Q: Let's work through a binder for a glycerol-3-phosphate dehydrogenase C-terminal domain-containing protein from Pantoea. The binder is a 70-residue minibinder. Here are the two starting sequences.
Target: MPIGGGRDFPAPSGQTAWLAQLAQQYSLPLSRVSQLVRRYGSRALPILQIIQQQGEQPLQHHAGYSDLELRYVIEHEQVQQLEDLLVRRTSLAICGELTPSLVAEIAELMADLRGWNSTQRQHHLHSCCASLARQHGLTRLNPTLFQEETRHVSQ
Starting binder: MLSEEEIERRIKEKVDNMSEEDLLDAMEAALEMMEKQIEDDEDSKKVNDIYVFIFFYSLQRLQELRRRRQ

Predicted structure:
Amino acid sequence: MPIGGGRDFPAPSGQTAWLAQLAQQYSLPLSRVSQLVRRYGSRALPILQIIQQQGEQPLQHHAGYSDLELRYVIEHEQVQQLEDLLVRRTSLAICGELTPSLVAEIAELMADLRGWNSTQRQHHLHSCCASLARQHGLTRLNPTLFQEETRHVSQ
Amino acid sequence: MLSEEEIERRIKEKVDNMSEEDLLDAMEAALEMMEKQIEDDEDSKKVNDIYVFIFFYSLQRLQELRRRRQ
């Protein structure tokens, strides 16, 4: 949930007109503005401004999020680790939407923004996986489980 | 030599047949192997990426199975 988004938030009956005004002001579909306001509350306003100035692209592997939207979240919303983004600042983990392709795309976006080298990217991915695994209660370890599938990858 | 696409296909086939307990084991095994592959060379990066794939594909499948139990 966004932090501190309710103070300048109109009552539900006034939201339709206010959202329509924002959509007109920022030249975006009402549905996209509604989505951003639902996600971020009043913090949607800086995001709308960036989108208007630069144009956004939906993620390749998830049409419900965009590059500029995630850039803003990473830079301004207390995102230090990859799991902060995937678990707490988006609905992706909760909604069961973390596919391998999507995670790779988001990790690359975050790595580019933070200047991670390959080793740092690997550490952040490992930390994210560890956090998710802890949420699901891991009990046993079988390190040979995929050994055949990974043999000779390096060649 | 197996292509990356063929490797992924074989992993999906194995994971698609796993029980919930096996999926948790796969996620934990992938996590341990990712830790062992954290080095700055191309071979370690490729193996690490495969275990990241295993982890998230297994998680996706686990969530599907849990959703169906209702």
How does the starting design sit?

A: First, a caution: the structures and the outcomes here are all computed, none measured, so every effect on binding is a prediction. In the model, three binder helices lie against the target. Helix 3 supplies the oily centre: F53, F55, F56 and Y57 cover the target's L98, P100, V103, C129, L132 and A133. Helix 2 adds L31 and M34 against the target's H126, C129 and A130, while its acids E21 and D25 pair with the target's R140. Helix 1 rests I11, K14 and V15 on the target's F146. Near the end of helix 3, R66 hydrogen-bonds to the target's H136. This design is the first incumbent.

Q: Trial 1 is a single substitution, K46R, at the start of helix 3. K46 lies against the target's V153. For binding, is the variant an upgrade or a downgrade?

A: A downgrade, and a large one by prediction; the incumbent stays. The model no longer settles on a dependable placement for the binder. Lysine and arginine are both long and positively charged, so the contacts don't explain so big a loss.

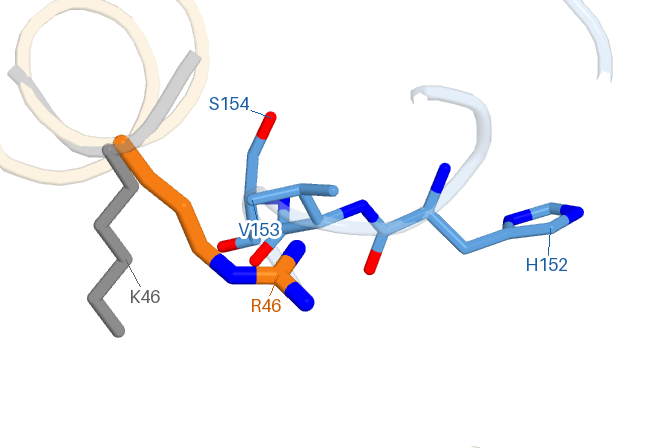
K46R in close-up, with the old side chain in gray, the new one in orange and the target's H152, V153 and S154 in blue. Only one of the repeated predictions is pictured each time, with dashes for its possible hydrogen bonds; a bond that most other predictions lack is treated as absent in the text.

Q: Trial 2 pairs L24H with R66N. L24, on helix 2, packs against the target's L138; R66, late in helix 3, hydrogen-bonds to the target's H136. Imagine a binder differing from the incumbent only by these two. How would its affinity compare?

A: Comparable affinity is predicted, so the incumbent stays. H24 still rests on L138, while N66 has no lasting contact. Histidine probably keeps enough ring surface to cover the leucine, and the R66 hydrogen bond seems to add little.

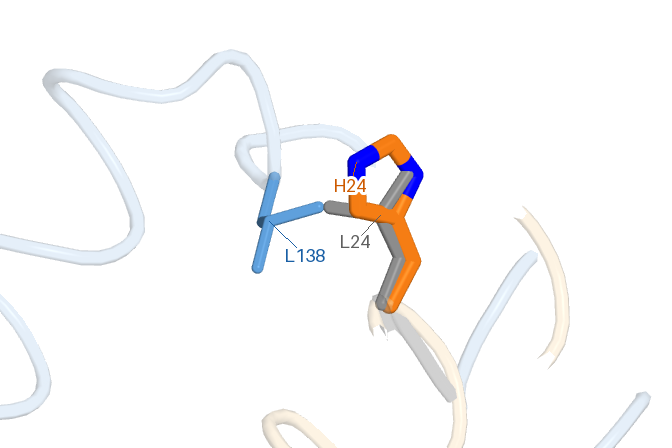
L24H in close-up, beside the target's L138.

Q: Trial 3 joins R10K on helix 1 to Y57R on helix 3. R10 only grazes the target's E149, whereas Y57 lies on the target's P100. Does the pair leave binding unchanged?

A: No, binding is predicted to go down, by a wide margin. The incumbent stays. Neither new residue has a trustworthy contact, because the modelled complex loses its definite arrangement. R10K keeps its positive charge, so suspicion falls on Y57R, which swaps an aromatic ring for a charge beside a proline. The trial doesn't separate the two, though.

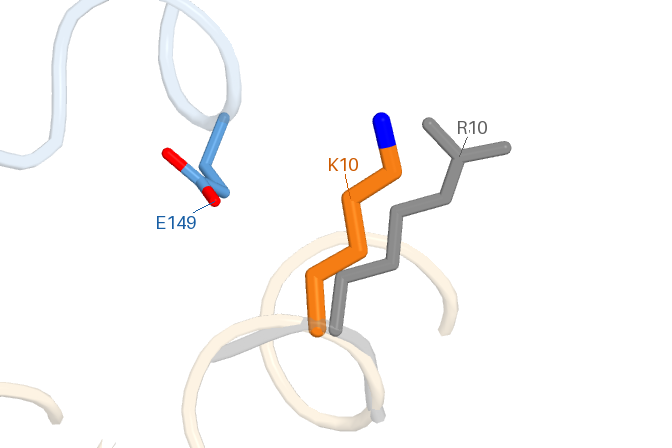
R10K in close-up, beside the target's E149.

Q: Trial 4 is E39G alone, in the loop between helices 2 and 3. E39 scarcely meets the target's Q122. Is the variant predicted to bind more strongly?

A: Yes, it is predicted to bind more strongly, and it becomes the new incumbent. The backbone of G39 now hydrogen-bonds to Q122, and the backbone of L31 does the same to H126. M34 reaches the target's L125 and I38 its T119, while D25 gives up its packing on R140. Glycine, having no side chain, probably lets the loop settle closer.

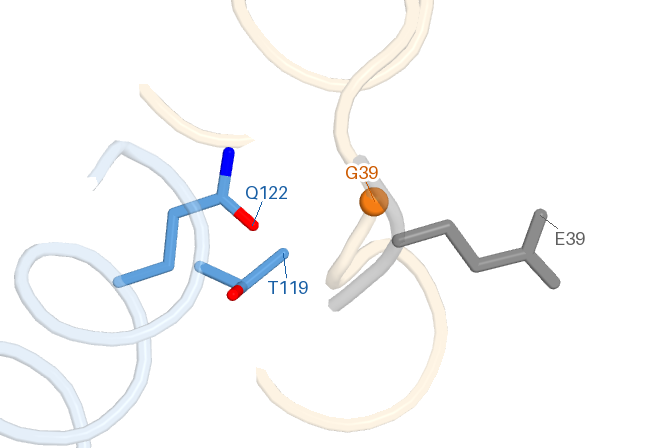
E39G in close-up, with the target's T119 and Q122.

Q: Trial 5 combines Q37L, at the end of helix 2, with F55R in helix 3. Q37 just brushes the target's Q122; F55 is packed among the target's C129, L132 and A133. Does this enhance binding?

A: No, it is predicted to reduce binding severely, and the incumbent stays. The model finds no reliable seat for the binder. The likelier culprit is F55R, which brings a positive charge to an oily patch, but the two substitutions were tried together.

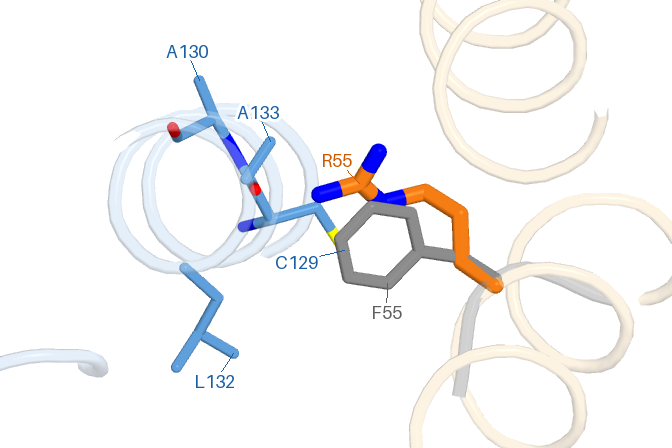
F55R in close-up, with the target's C129, A130, L132 and A133.

Q: Trial 6 pairs E35P with R67S. E35 lies within helix 2 and packs on the target's H126; R67, near the end of helix 3, comes near the target's G96 without really engaging it. What happens to binding?

A: Binding probably deteriorates, and by a lot. The incumbent stays. P35 has only a marginal brush with Q122, and S67 holds nothing. The L31 backbone hydrogen bond to H126 is lost, as are M34's contact with L125 and I38's with H123; Q60 picks up T99. Proline tends to break helices, which would fit losses along this stretch, though R67S came along too.

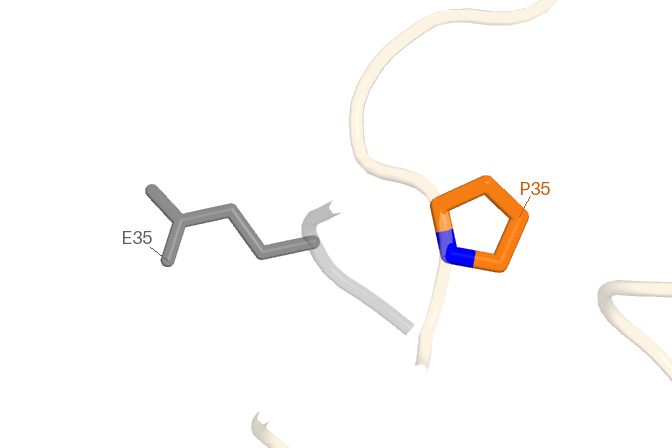
E35P in close-up; no target residue lies close enough to be drawn.

Q: Trial 7 is E28W on helix 2 with N48K on helix 3. E28 touches the target's L138 and R140 only lightly, and N48 packs on its Q122. Upgrade or downgrade?

A: A downgrade, by prediction, so the incumbent stays. W28 lands on the target's A133 and K48 remains on Q122. K45 gains contacts with S118 and Q122, but L31 loses its backbone hydrogen bond to H126, M34 loses L125 and I38 loses T119. Tryptophan's bulk may be pushing its neighbours aside, although N48K could share the blame.

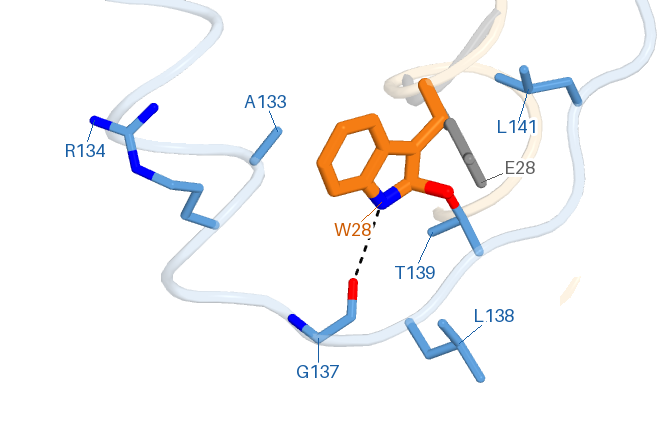
E28W in close-up, with the target's A133, R134, G137, L138, T139 and L141.

Q: Trial 8 returns to position 28 with E28Q, alongside R66K. E28 is still only lightly against L138 and R140, and R66 hydrogen-bonds to the backbone of H136. How would this version's affinity compare with the incumbent's?

A: Roughly unchanged, according to the prediction, and the incumbent stays. Q28 packs on L138 and R140, and K66 keeps a hydrogen bond to H136. M18 gains L145, and D25 forms a salt bridge with R140. Glutamine is about the size of glutamate, and lysine keeps arginine's charge, so little is disturbed.

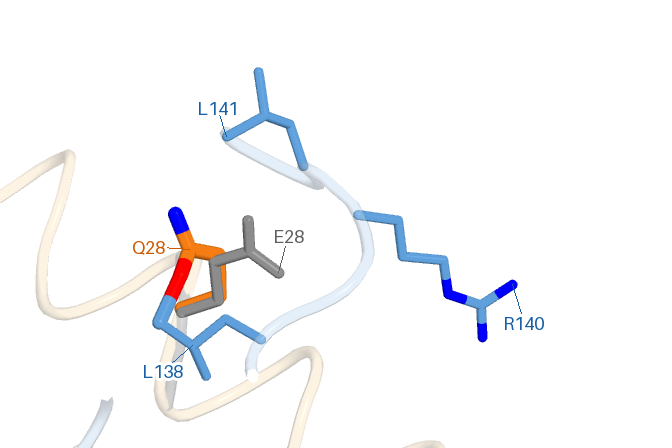
E28Q in close-up, with the target's L138, R140 and L141.

Q: Trial 9 puts L24E and M34L together on helix 2. L24 packs on the target's L138, and M34 on its L125, H126 and C129. Is binding left unchanged?

A: No, it is predicted to fall sharply; the incumbent stays. E24 still lies on L138, but L34 keeps only H126. L31 loses both its backbone hydrogen bond and its packing on H126, and I38 leaves T119. New polar contacts, including D25 with R140 and K45 with S118, don't make up for it. Leucine is shorter than methionine and may reach less of the surface, yet the charge at 24 could matter as well.

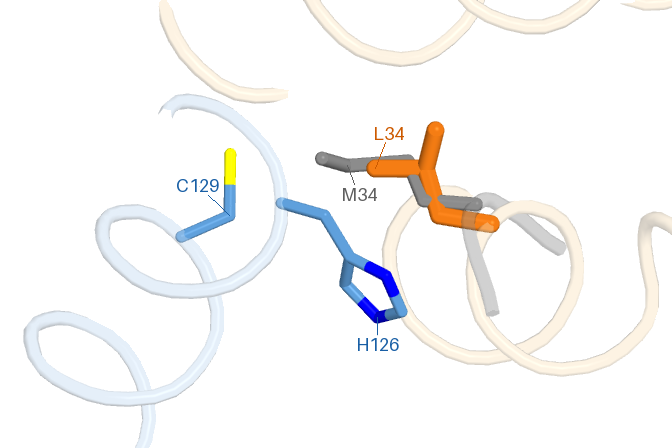
M34L in close-up, with the target's H126 and C129.

Q: Trial 10 tries F55L with R67S. F55 sits against C129, L132 and A133, and R67 hovers near G96. Is the variant predicted to bind more strongly?

A: No, it is predicted to bind far more weakly, and the incumbent stays. The model again fails to place the binder with any certainty. Leucine is oily but smaller than phenylalanine and has no ring, so it may fill this patch poorly. R67S remains a possible contributor.

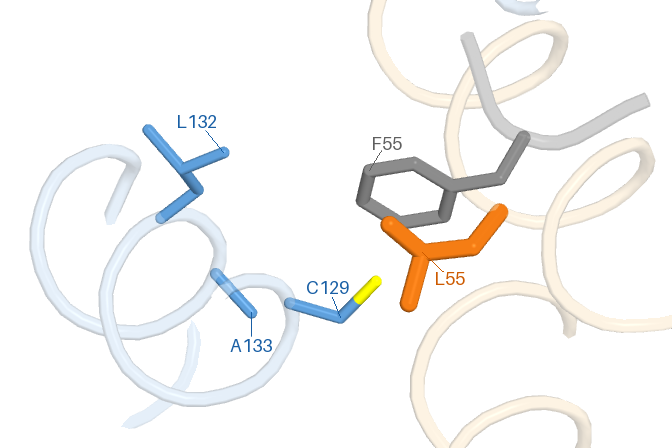
F55L in close-up, with the target's C129, L132 and A133.

Q: Trial 11 is E35Q with I38L. E35 packs on H126; I38, in the loop after helix 2, touches T119 and H123. Does the pair enhance binding?

A: No, a large reduction is predicted. The incumbent stays. Q35 still packs on H126 and adds a hydrogen bond to it, while L38 moves to Q122 and M34 loses L125. Q60 gains T99. Leucine has isoleucine's size but a different shape, which may matter in the loop; even so, these contacts don't explain so large a drop.

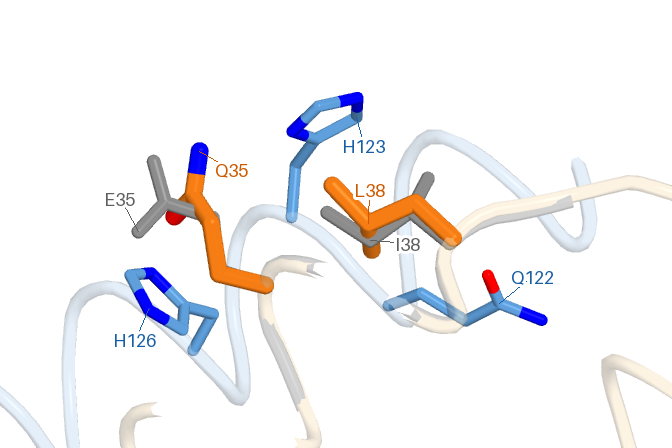
E35Q and I38L in close-up, with the target's Q122, H123 and H126.

Q: Trial 12 takes M1P, at the loose front end, with L31V on helix 2. M1 has no steady contact. L31 packs on H126, C129 and A130, and its backbone hydrogen-bonds to H126. What happens to binding?

A: Binding probably improves, and this variant becomes the new incumbent. P1 comes close to Q155 without a firm contact. V31 keeps the backbone hydrogen bond and its packing on C129 and A130 but drops the packing on H126; L59 lets go of H136. Valine is smaller and still oily, which suits what remains, but the contacts don't show where the gain comes from, or which substitution brings it.

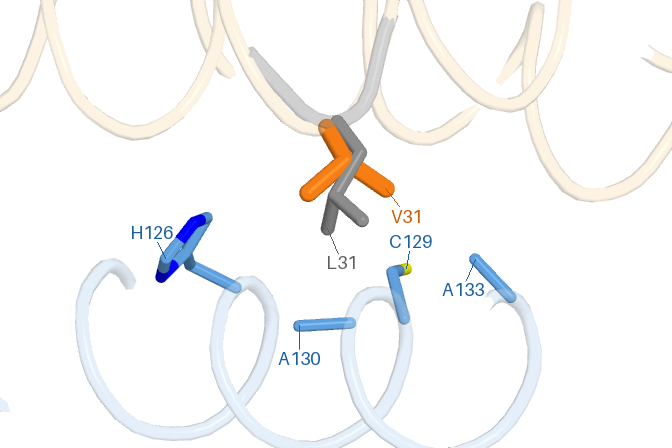
L31V in close-up, with the target's H126, C129, A130 and A133.

Q: Trial 13 changes D40S in the loop and D43E at the start of helix 3. D40 skims S118 and T119, and D43 packs on the target's S154. Upgrade or downgrade?

A: Neither; a sideways move is predicted, and the incumbent stays. S40 still skims T119, E43 has no steady contact, and L59 regains H136. The original contacts were slight, so these acids probably contribute little.

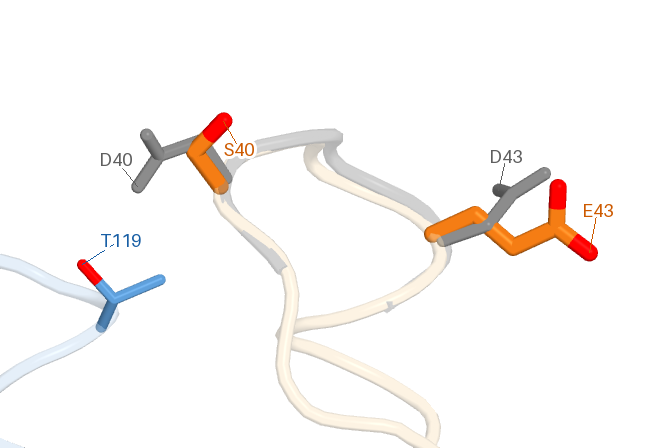
D40S and D43E in close-up, with the target's T119.

Q: Trial 14 pairs E35L with D43N. E35 is on H126 and D43 on S154. Set beside the incumbent, how would the affinity compare?

A: About the same, as predicted, so the incumbent stays. L35 packs on H126 just as the glutamate did, and N43 touches nothing steadily. L59 gains H136 while Y57 loses P100. A negative charge at 35 seems unnecessary, since an oily side chain can also cover the histidine.

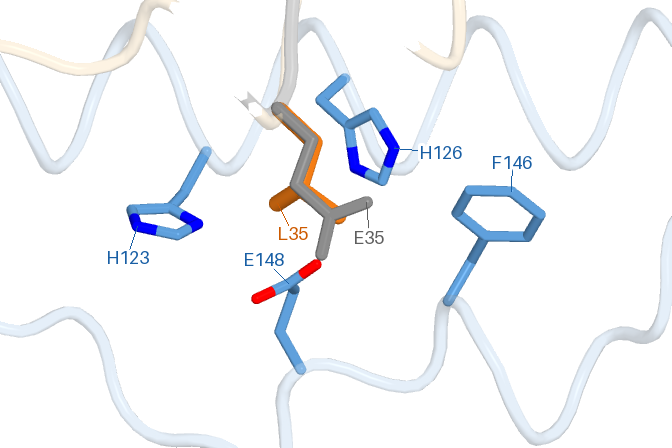
E35L in close-up, with the target's H123, H126, F146 and E148.

Q: Trial 15 combines I38L with Y57H. I38 rests on H123, and Y57 on P100. Does that leave binding unchanged?

A: No, binding is predicted to drop heavily, and the incumbent stays. L38 packs on Q122 and H123, but H57 hardly meets P100. Histidine's ring is smaller and more polar than tyrosine's, so it may cover the proline less well. I38L may also contribute, as it did not come alone here or in trial 11.

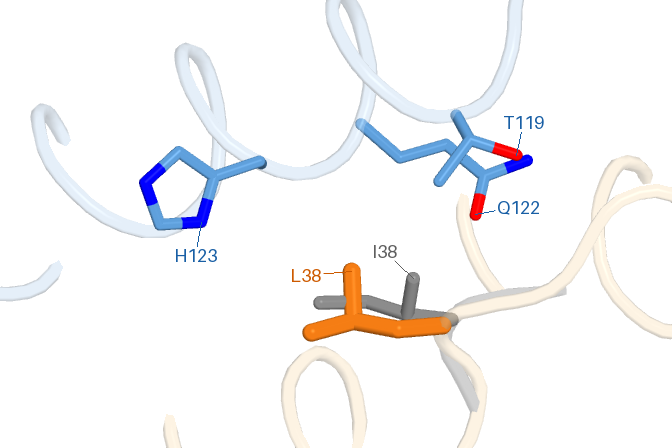
I38L in close-up, with the target's T119, Q122 and H123.

Q: Trial 16 places two prolines, G39P and D43P, around the turn into helix 3. The G39 backbone hydrogen-bonds to Q122, and D43 packs on S154. Is the variant predicted to bind more strongly?

A: No, it is predicted to be much weaker, and the incumbent stays. The whole binder shifts: P39 now lies on the target's R89, and P43 skirts its R39, Y40 and E77. K14 loses its hydrogen bond to the backbone of L145, V31 its backbone bond to H126, and E32 its packing on L141. Proline is rigid where glycine is flexible, which may force the turn elsewhere, but the two prolines can't be judged apart.

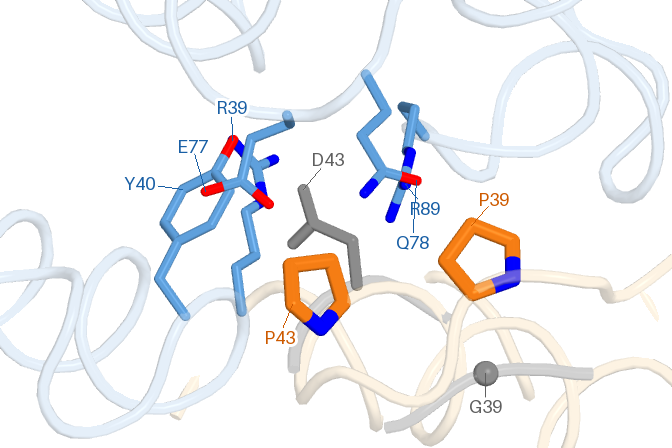
G39P and D43P in close-up, with the target's R39, Y40, E77, Q78 and R89.

Q: Trial 17 is L23A on helix 2 with N48F on helix 3. L23 has no steady contact, and N48 packs on Q122. Does it enhance binding?

A: Yes, binding is predicted to be enhanced, and the variant becomes the new incumbent. F48 covers L125 and H126 as well as Q122. A23 still touches nothing, L62 gains H136, and M18 loses F146. The larger aromatic surface at 48 is the likely source, although L23A isn't ruled out.

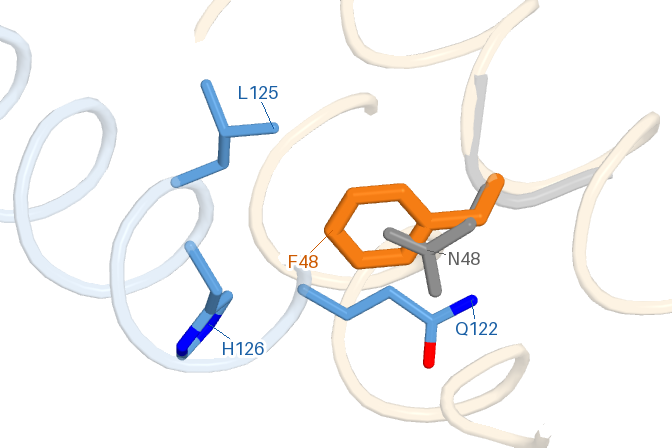
N48F in close-up, with the target's Q122, L125 and H126.

Q: Trial 18 makes D40E and K45R. D40 skims S118 and T119; K45 does the same with S118 and Q122. What happens to binding?

A: Binding probably stays level, so the incumbent stays. E40 still skims T119, and R45 remains loosely beside S118 and Q122. Both substitutions keep their charge, and neither site has a firm hold to lose.

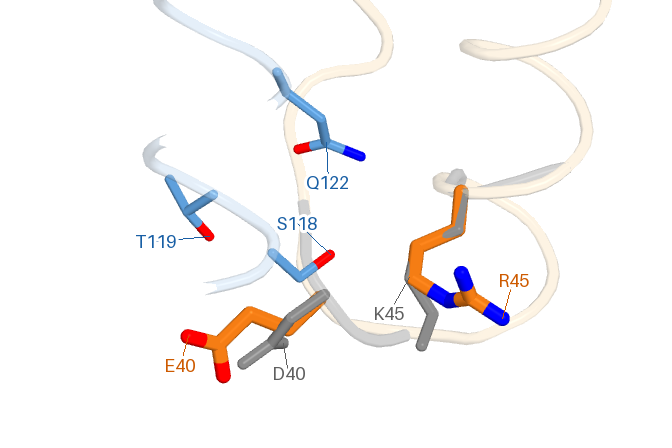
D40E and K45R in close-up, with the target's S118, T119 and Q122.

Q: So which design is best overall?

A: The one from trial 17, which carries M1P, L23A, L31V, E39G and N48F. It is predicted to bind far more strongly than the starting design.
Final binder: PLSEEEIERRIKEKVDNMSEEDALDAMEAAVEMMEKQIGDDEDSKKVFDIYVFIFFYSLQRLQELRRRRQ

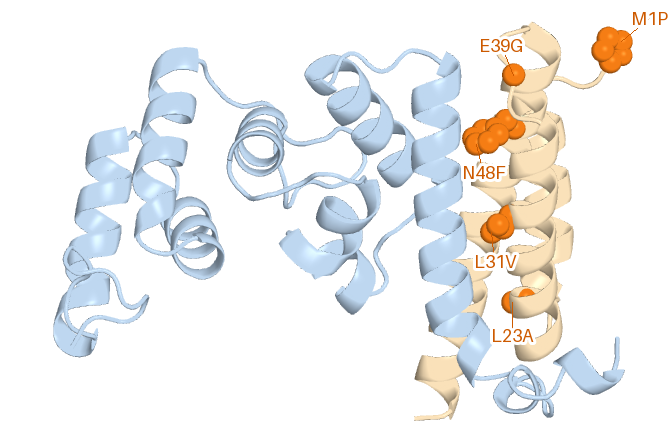
The whole final complex, with the target in pale blue, the binder in pale orange and the side chains that differ from the start as orange spheres.

Q: What does this target want from a binder?

A: The predictions favor a broad oily and aromatic face on helix 3. F55 sits against C129, L132 and A133, and both arginine and leucine there came with large losses, each beside another substitution. Y57 belongs on P100; arginine and histidine fared badly, again in pairs. F53 and F56 fill the same region but were never varied. At 48, an aromatic that spans Q122, L125 and H126 looks better than asparagine, while lysine came with a loss.

On helix 2, a compact oily residue at 31 suits C129 and A130, and methionine at 34 is worth keeping. Position 35 accepts glutamate or leucine against H126, but proline is a poor bet. In the loop, glycine at 39 has the clearest support, since it was tried alone; proline there looks risky. Isoleucine at 38 is the safer choice, because leucine appeared in two large losses.

For charge, the final model pairs E21 and D25 with the target's R140, and D49 with its R121, though none of these was tested. Positions 40, 43, 45 and 66 tolerate modest changes. Keep K46: even arginine was predicted to be much worse, for reasons the contacts don't reveal.